Substitutions in an antibody Fv against an actinomycete nitroreductase domain-containing protein

The target, a nitroreductase domain-containing protein from Actinomycetes: MLAERFSPYRFDPSVAVDGRALGLLLEAARWAPSAGNSQPWGFFTSRPGEPDHDRVLPHLAPSSARWAADAGLLVVALTRRYVDDTQLLYSEFAEYDLGQAIAHMTFQAQAMGLATHQFRAFDLEGLTKELKPNPGWVIVSMVAVGKAADEPLKTRTRRSLADVRSAPWSPVP

The starting antibody Fv: VH: QVQLTESGPGLVAPSQSLSITCTVSGFSRTGNIIHWVRQPPGKGLEWLVVIAGEEFTYYNSALKSRLSISKDNSKSQVFLKMNSLQTDDTAMYYCARGLNMEYWGQGTTLTVSS VL: DIELTQSPATLSVTPGDSVSLSCRASQSIDDFLHWYQQKSHESPRLLIKYADRLMSGIPSRFSGSGSGTDFTLSINSVETEDFGMYFCQQVLQYPYTFGGGTKLEIK

The two are predicted to dock like this:
Amino acid sequence: MLAERFSPYRFDPSVAVDGRALGLLLEAARWAPSAGNSQPWGFFTSRPGEPDHDRVLPHLAPSSARWAADAGLLVVALTRRYVDDTQLLYSEFAEYDLGQAIAHMTFQAQAMGLATHQFRAFDLEGLTKELKPNPGWVIVSMVAVGKAADEPLKTRTRRSLADVRSAPWSPVP
Amino acid sequence: QVQLTESGPGLVAPSQSLSITCTVSGFSRTGNIIHWVRQPPGKGLEWLVVIAGEEFTYYNSALKSRLSISKDNSKSQVFLKMNSLQTDDTAMYYCARGLNMEYWGQGTTLTVSS
Amino acid sequence: DIELTQSPATLSVTPGDSVSLSCRASQSIDDFLHWYQQKSHESPRLLIKYADRLMSGIPSRFSGSGSGTDFTLSINSVETEDFGMYFCQQVLQYPYTFGGGTKLEIK
């Protein structure tokens, strides 16, 4: 299952992510573990045809717009980085925990026959001004979710299990 | 089905100001991505401006000093204003919708003549 | 601004001929190019997005190719309804710009 997961560069625009599917994706994310149960994640979601989708699309960089715009769902992933409008960190693990929530969402999507593609090629400043999150919340990444319309590369590489286990203590190349 | 209808004054004198309205139907009353494009008689297409969401606009720099764009989400309308009209502003004015400008109105003709 | 140069300016053909229309960009735009058709007294119609992606409802005799600076719109076996103007548009960066157009006319 996990070895078959991939990040598509094409989505089938005829396949919708309906309200039930969106609910299951968010449910998977909200059950992620977090430091001190701080739950430092938030999501802005939009689907084709919704007014909020037109607020997100113009802020995509061209390199992501060409494939992400066809996805059945776009997710803007936020973390609570600061306590309100201060410079105090809310949690040193805020982005780490957001990553866990997105991983939960990714696995739920895979189980439903959908694919995800996380990306950063968007205008962060412009999207922040558009969405106006509360003080302390920052946009970290986006996730496109939908039915994949391409296939993974036939050969995909991963570092060996031995390397994954030992890389921090291996000689610098 | 998405439909776009442009409306404007038709004939105006030089140096006056103009307002052209794009009315959008198809159930997206807020957050529409709307472009304006003009076409002088017998000539090519010139992209003018885009408006989207609450905070996104971008003007063609060649015309920026004379253009402004605004919207009324309650009426699903987008307004293009142009000041200091000259005879070479005579053109068909189109609005188009979508990230890839997938939907176009029929256009409205503006003639700038004394 | 990114300039697009279309050639030829006019292409006179007989129905049934196959044709190619050229669009050249002043700098690389990768595949960020759209093709439009405009028939007499009509609004432009998007035919192809991102150089080679045919829009739904457009006949398969239309195809696009190219990347970087040189792009081609091909029409296999021109039909009478295909006569009109064809424009390319770059969508890599604002301001979006159009080519000057190619007129496809009956010989």

Binder residues always carry the prefix VH or VL and are numbered sequentially along each chain; residues without a prefix belong to the target. All structures and effects here come from a prediction model, not from measurement, and real binding may differ.

The site is largely helical. In the starting design, VH I33 lies against D54, L57 and P58, and CDR-H2 reaches from P58 and H59 across to E130 and K132. VL gathers around P62 and R66, with further contacts to D70 and the loop residue R10. Each mutant is made from the running best and compared with it.

Mutant 1. VH L99→M alters a CDR-H3 leucine that only grazes L57, A65 and A69. The predicted direction for binding is steeply downward, and the starting design stays. The model cannot place the mutant with confidence, so there are no new contacts to read. Methionine is also hydrophobic but is unbranched and more flexible, and this small nonpolar patch may prefer the compact shape of leucine.

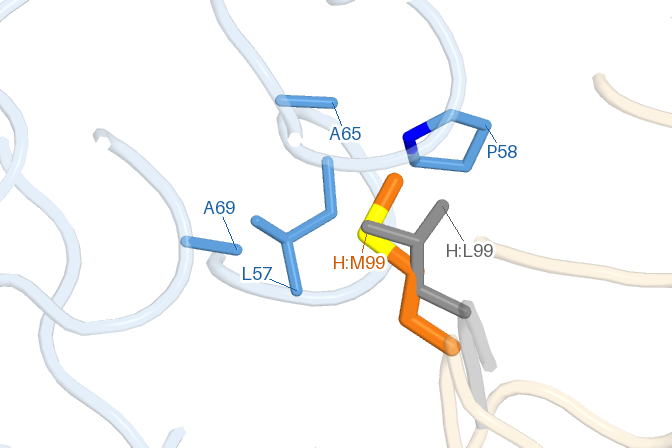
VH L99→M near L57, P58, A65 and A69, with the old side chain gray, the new one orange and the target's residues blue. Only one of the repeated predictions is pictured each time, with dashes for its possible hydrogen bonds; the text counts only contacts that most of the models share.

Mutant 2. VL D31→E lengthens the CDR-L1 side chain that forms a salt bridge with R66. Our model estimates that this diminishes binding, and the substitution is dropped. No reliable pose emerges. Since the charge is preserved, the likely issue is geometry: an extra methylene moves the carboxylate and gives it more freedom to stray from the arginine.

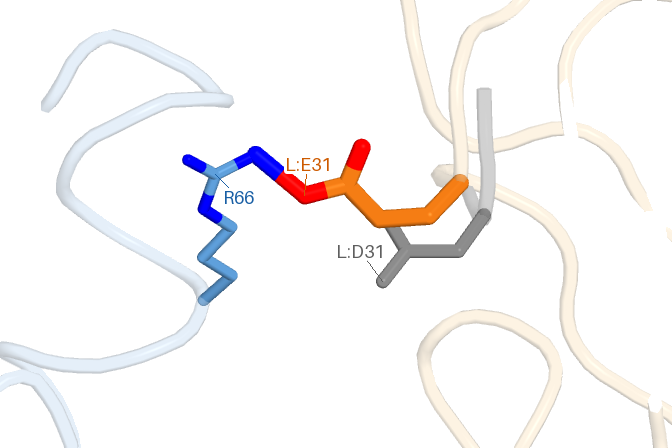
VL D31→E beside R66.

Mutant 3. VH N32→I + VH A52→L enlarges or reshapes two side chains, an asparagine in CDR-H1 that brushes D54 and an alanine in CDR-H2 that rests on P58. In the prediction, this mutant looks like a far worse binder than the running best, and it is set aside. Its placement is uncertain. Leucine may be too large where a methyl group already reaches P58, and isoleucine puts a nonpolar group near an acid, but the pair cannot tell us which matters.

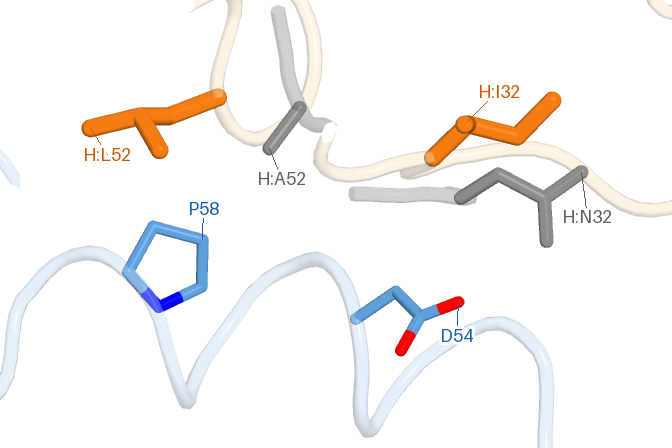
VH N32→I + VH A52→L with D54 and P58.

Mutant 4. VH F56→L + VL Y50→K replaces two aromatic rings, the first lying on P58 and H59 and the second on R66. The modelled interaction with the target suffers badly, so both rings stay. The model finds no convincing arrangement for the complex. Flat rings pack well against proline, histidine and arginine; leucine plausibly covers less surface, while lysine brings a positive charge up to R66. Either could be responsible.

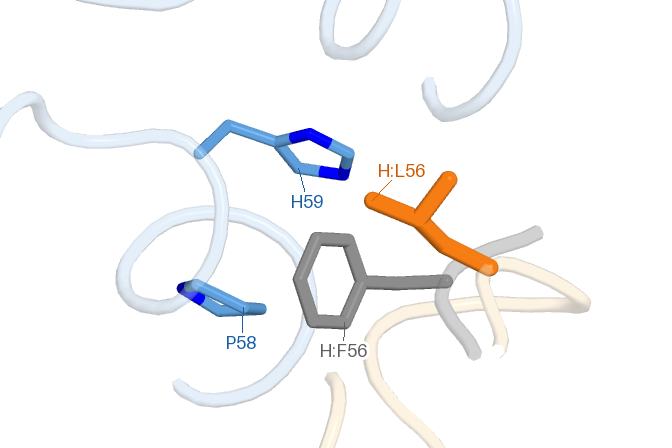
VH F56→L near P58 and H59, with the mutant laid onto the earlier design's pose.

Mutant 5. VH T30→K + VL F32→V changes a threonine at the edge of D54 and a phenylalanine that sits against P62 and R66. Once these are introduced, the Fv is expected to become a much weaker binder, and neither is kept. There is no trustworthy pose to inspect. Valine may be too short to span P62 and R66, or the long lysine may disturb CDR-H1 despite the acid nearby.

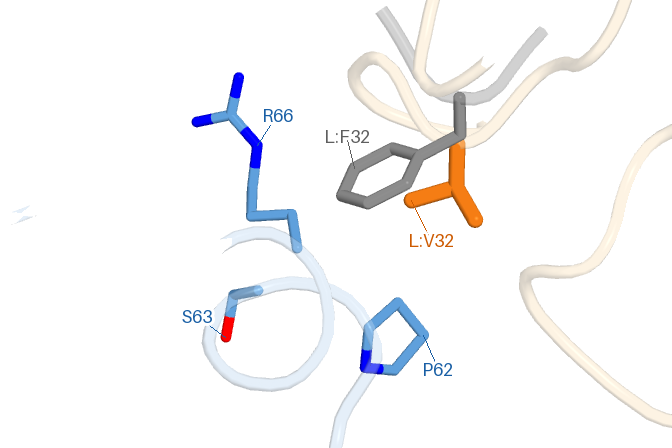
VL F32→V with P62, S63 and R66.

Mutant 6. VH G31→S + VL K49→T involves a glycine in slight contact with D54 and a framework lysine that forms a salt bridge with D70. For this pair, the model expects binding to fall, leaving the starting design in place. The mutant's position on the target is unresolved. Threonine cannot supply that salt bridge, and serine may restrict a backbone that glycine left free, though their shares are unknown.

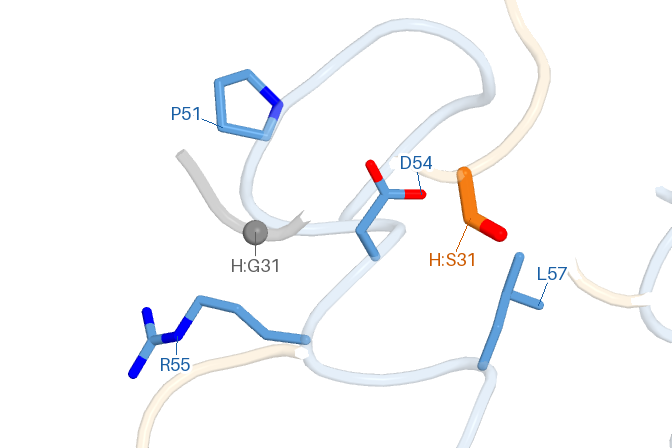
VH G31→S near P51, D54, R55 and L57, with the mutant laid onto the earlier design's pose.

Mutant 7. VH E55→S + VL F32→L replaces the ring on P62 and R66, along with a CDR-H2 glutamate that packs against E130, has a backbone hydrogen bond to it and forms a salt bridge with K132. Predicted binding moves upward, and this becomes the running best. VH S55 gives up the salt bridge but keeps the backbone bond, adds another hydrogen bond to E130 and touches K129. VL L32 still meets P62 and R66, and VH L99 settles against L57. A small hydroxyl plausibly suits E130 better than a neighbouring acid does, although the leucine may contribute too. VL position 32 evidently can do without a ring.

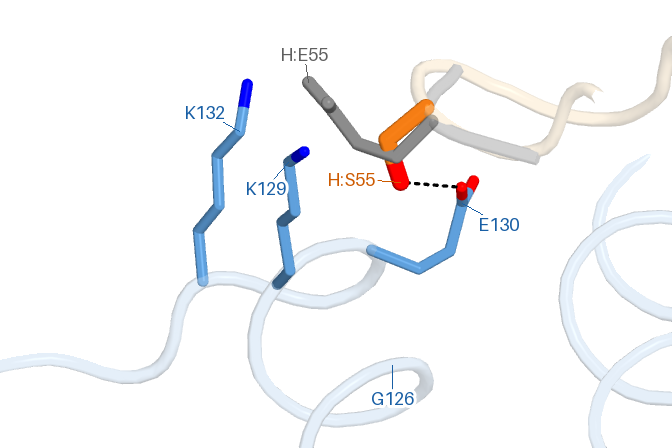
VH E55→S among G126, K129, E130 and K132.

Mutant 8. VH R29→K + VH G53→I changes an arginine with no steady target contact and a CDR-H2 glycine that skims D54, R55 and E130. Our model estimates that binding is greatly diminished, so the running best remains mutant 7. No dependable pose is found. A branched side chain may not fit where glycine comes so near the target, but an effect of the lysine cannot be excluded.

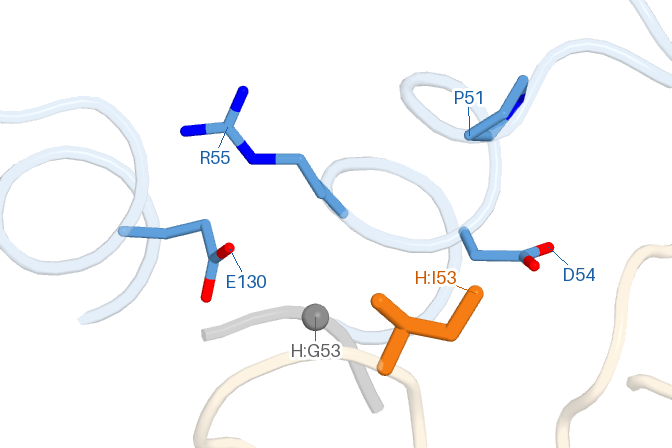
VH G53→I with P51, D54, R55 and E130.

Mutant 9. VH E54→K reverses the charge of a CDR-H2 residue whose contact is a backbone hydrogen bond to E130. The mutant is predicted to be a better binder than the running best, and takes its place. VH K54 keeps that bond and packs against R55, despite their like charges. Further away, VH F27 gains contact with G49 and VH R29 with P13 and P48, while VH R97 loses a salt bridge to D54. Local charge pairing does not explain the gain. Removing an acid near E130 may help, as may a shift that brings CDR-H1 onto the target's loops.

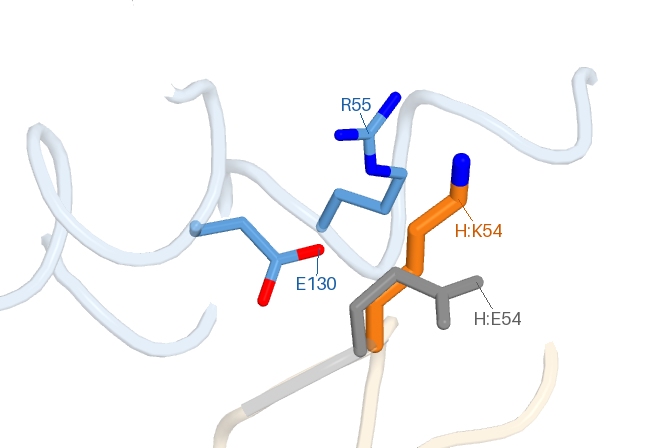
VH E54→K between R55 and E130.

Mutant 10. VH K54→E + VH S55→G restores the glutamate in place of the lysine on R55 and removes the serine side chain at E130. The predicted interaction suffers severely, and mutant 9 is retained. VH E54 forms a salt bridge with R55 but also lies close to the like-charged E130. VH G55 makes no lasting contact, and VH R29 loses a backbone hydrogen bond with G49. The reversal undoes a favourable substitution, and losing the serine's bonds probably adds to the cost. A new salt bridge need not improve the whole interface.

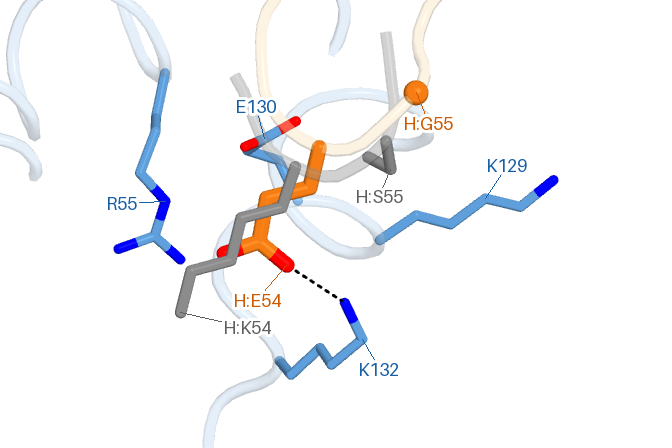
VH K54→E + VH S55→G with R55, K129, E130 and K132.

Mutant 11. VH F27→W enlarges the CDR-H1 ring that rests on G49. With tryptophan introduced, the Fv is modelled as a far weaker binder, and phenylalanine stays. VH W27 has no stable contact with the target, and VH T30 comes away from L57. This substitution is made alone, so the loss belongs to it; the larger ring probably cannot take the same seat and displaces the loop.

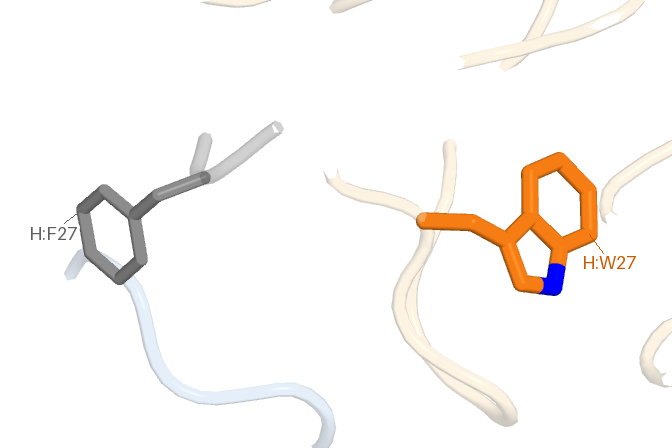
VH F27→W, with the old binder laid onto the new pose and no target residue close enough to be drawn.

Mutant 12. VH S55→M + VL V91→I changes the serine that hydrogen-bonds to E130 and a CDR-L3 valine that only just reaches P62. Here the model expects binding to fall, and the pair is discarded. VH M55 keeps the backbone bond and packs on E130 but cannot replace the hydroxyl's hydrogen bond. VL I91 remains as marginal as the valine. The missing polar contact is the likelier cause, though it is not isolated.

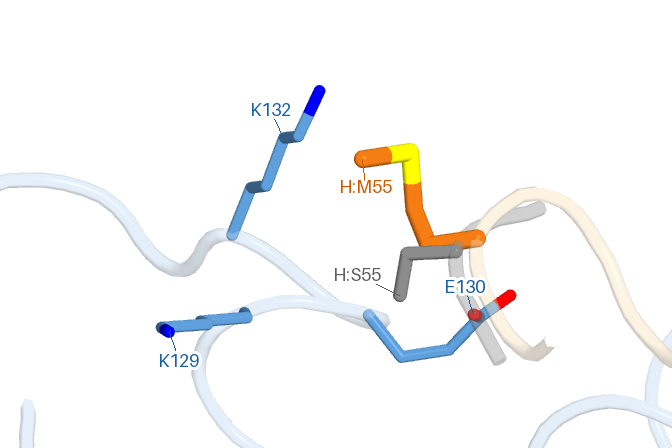
VH S55→M beside K129, E130 and K132.

Mutant 13. VH T30→S + VL Y96→P trims a threonine that packs on L57 and replaces a CDR-L3 tyrosine with no regular target contact. The computed direction for binding is upward, and both substitutions enter the running best. VH S30 only lightly touches H53, D54 and L57, and VL P96 likewise offers little, having no steady contact. The contacts do not explain the improvement. An indirect effect on loop shape or on VH–VL packing is possible.

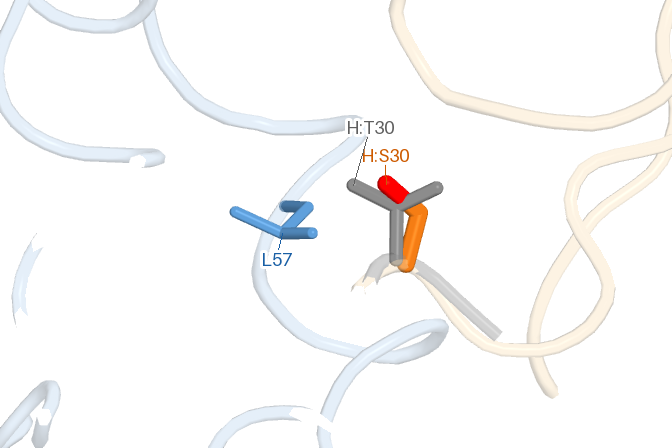
VH T30→S next to L57.

Mutant 14. VH K54→E + VH F56→Y swaps the lysine that meets R55 and E130 for an acid, and adds a hydroxyl to the ring on P58 and H59. Our model estimates a large loss of binding, so mutant 13 stays. VH Y56 keeps the packing and adds a hydrogen bond to the backbone of P58, and VL K49 regains a salt bridge with D70 that had lapsed. However, VH E54 now presses on E130, VH F27 leaves G49, and VH R29 leaves P13. Given mutant 9, glutamate is the stronger suspect, and tyrosine cannot be judged separately.

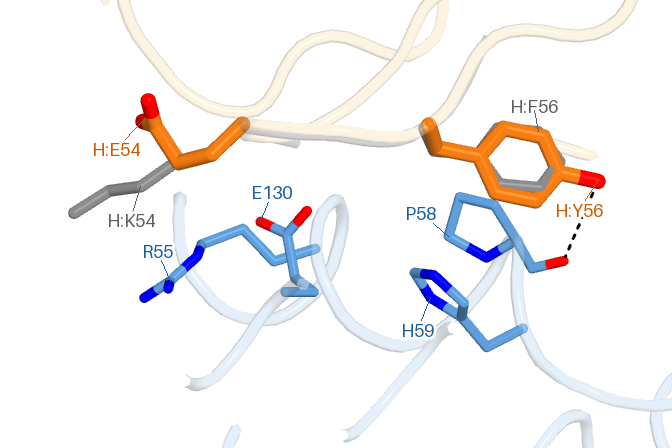
VH K54→E + VH F56→Y with R55, P58, H59 and E130.

Mutant 15. VH K54→R + VH F56→L keeps a positive charge at the position touching R55 and E130, and removes the ring from P58 and H59. By the model's estimate this is a much poorer binder than the running best, and it is not carried forward. VH R54 keeps the backbone bond to E130 but no longer packs on R55, and sits near the like charges of both R55 and K132. VL stays unedited, while VH L56 reaches P58 but not H59. VH F27 and VH R29 again lose G49 and P13. Positive charge alone may not suffice at VH position 54, but the missing ring could also account for the result.

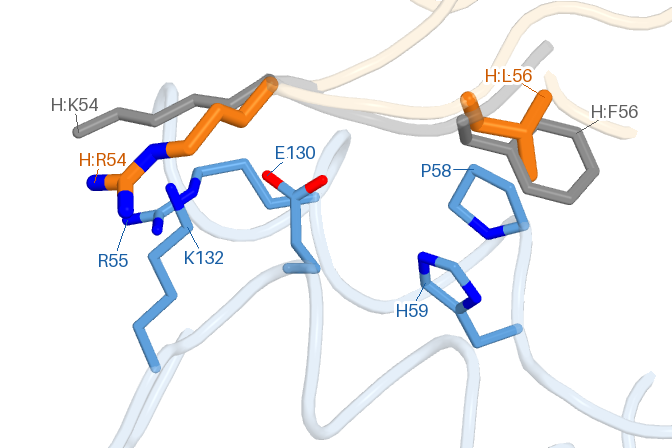
VH K54→R + VH F56→L with R55, P58, H59, E130 and K132.

The best design overall is mutant 13, which carries VH T30→S + VH E54→K + VH E55→S + VL F32→L + VL Y96→P. Its interface is modelled with confidence, and it is predicted to bind far better than the starting design.

Its sequence: VH: QVQLTESGPGLVAPSQSLSITCTVSGFSRSGNIIHWVRQPPGKGLEWLVVIAGKSFTYYNSALKSRLSISKDNSKSQVFLKMNSLQTDDTAMYYCARGLNMEYWGQGTTLTVSS VL: DIELTQSPATLSVTPGDSVSLSCRASQSIDDLLHWYQQKSHESPRLLIKYADRLMSGIPSRFSGSGSGTDFTLSINSVETEDFGMYFCQQVLQYPPTFGGGTKLEIK

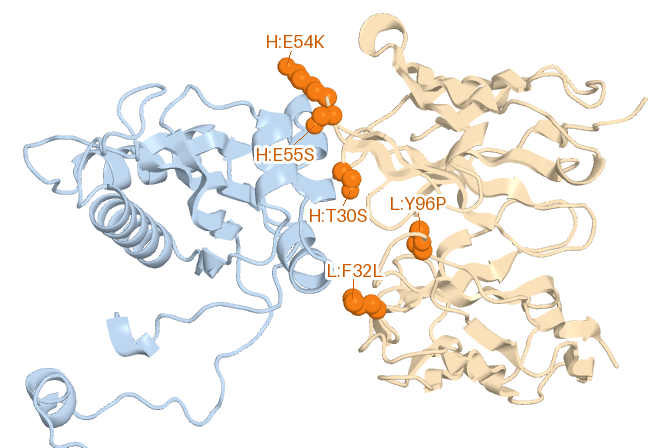
The whole final complex, with the target pale blue, the binder pale orange and the side chains that differ from the start as orange spheres.

Against this target, the predictions favor a close fit over D54, P58 and H59. VH I33 and the small VH A52 pack there, VH N32 and VH G53 hydrogen-bond to D54 through backbone atoms, and VH F56 spans the proline and histidine. Beside E130 they favor lysine at VH position 54 and a small hydrogen-bonding serine at VH position 55. At the target's loops, VH F27 rests on G49, while VH R29 packs on P13 and P48 and hydrogen-bonds to the backbone of P13, G49, A69 and D70. Around R66, the favored arrangement is the short acid VL D31 and the ring of VL Y50, with VL R53 bonding to the arginine's backbone and VL L32 covering P62.

The clearest things to avoid, each tested alone, are tryptophan at VH position 27, methionine at VH position 99, and glutamate at VL position 31 or VH position 54. Paired substitutions also caution, less firmly, against bulk at VH positions 52 and 53, losing the hydroxyl of VH S55, and removing the ring of VH F56 or VL Y50. Throughout, the predictions favor side chains of the right length and shape over those that merely offer the expected charge.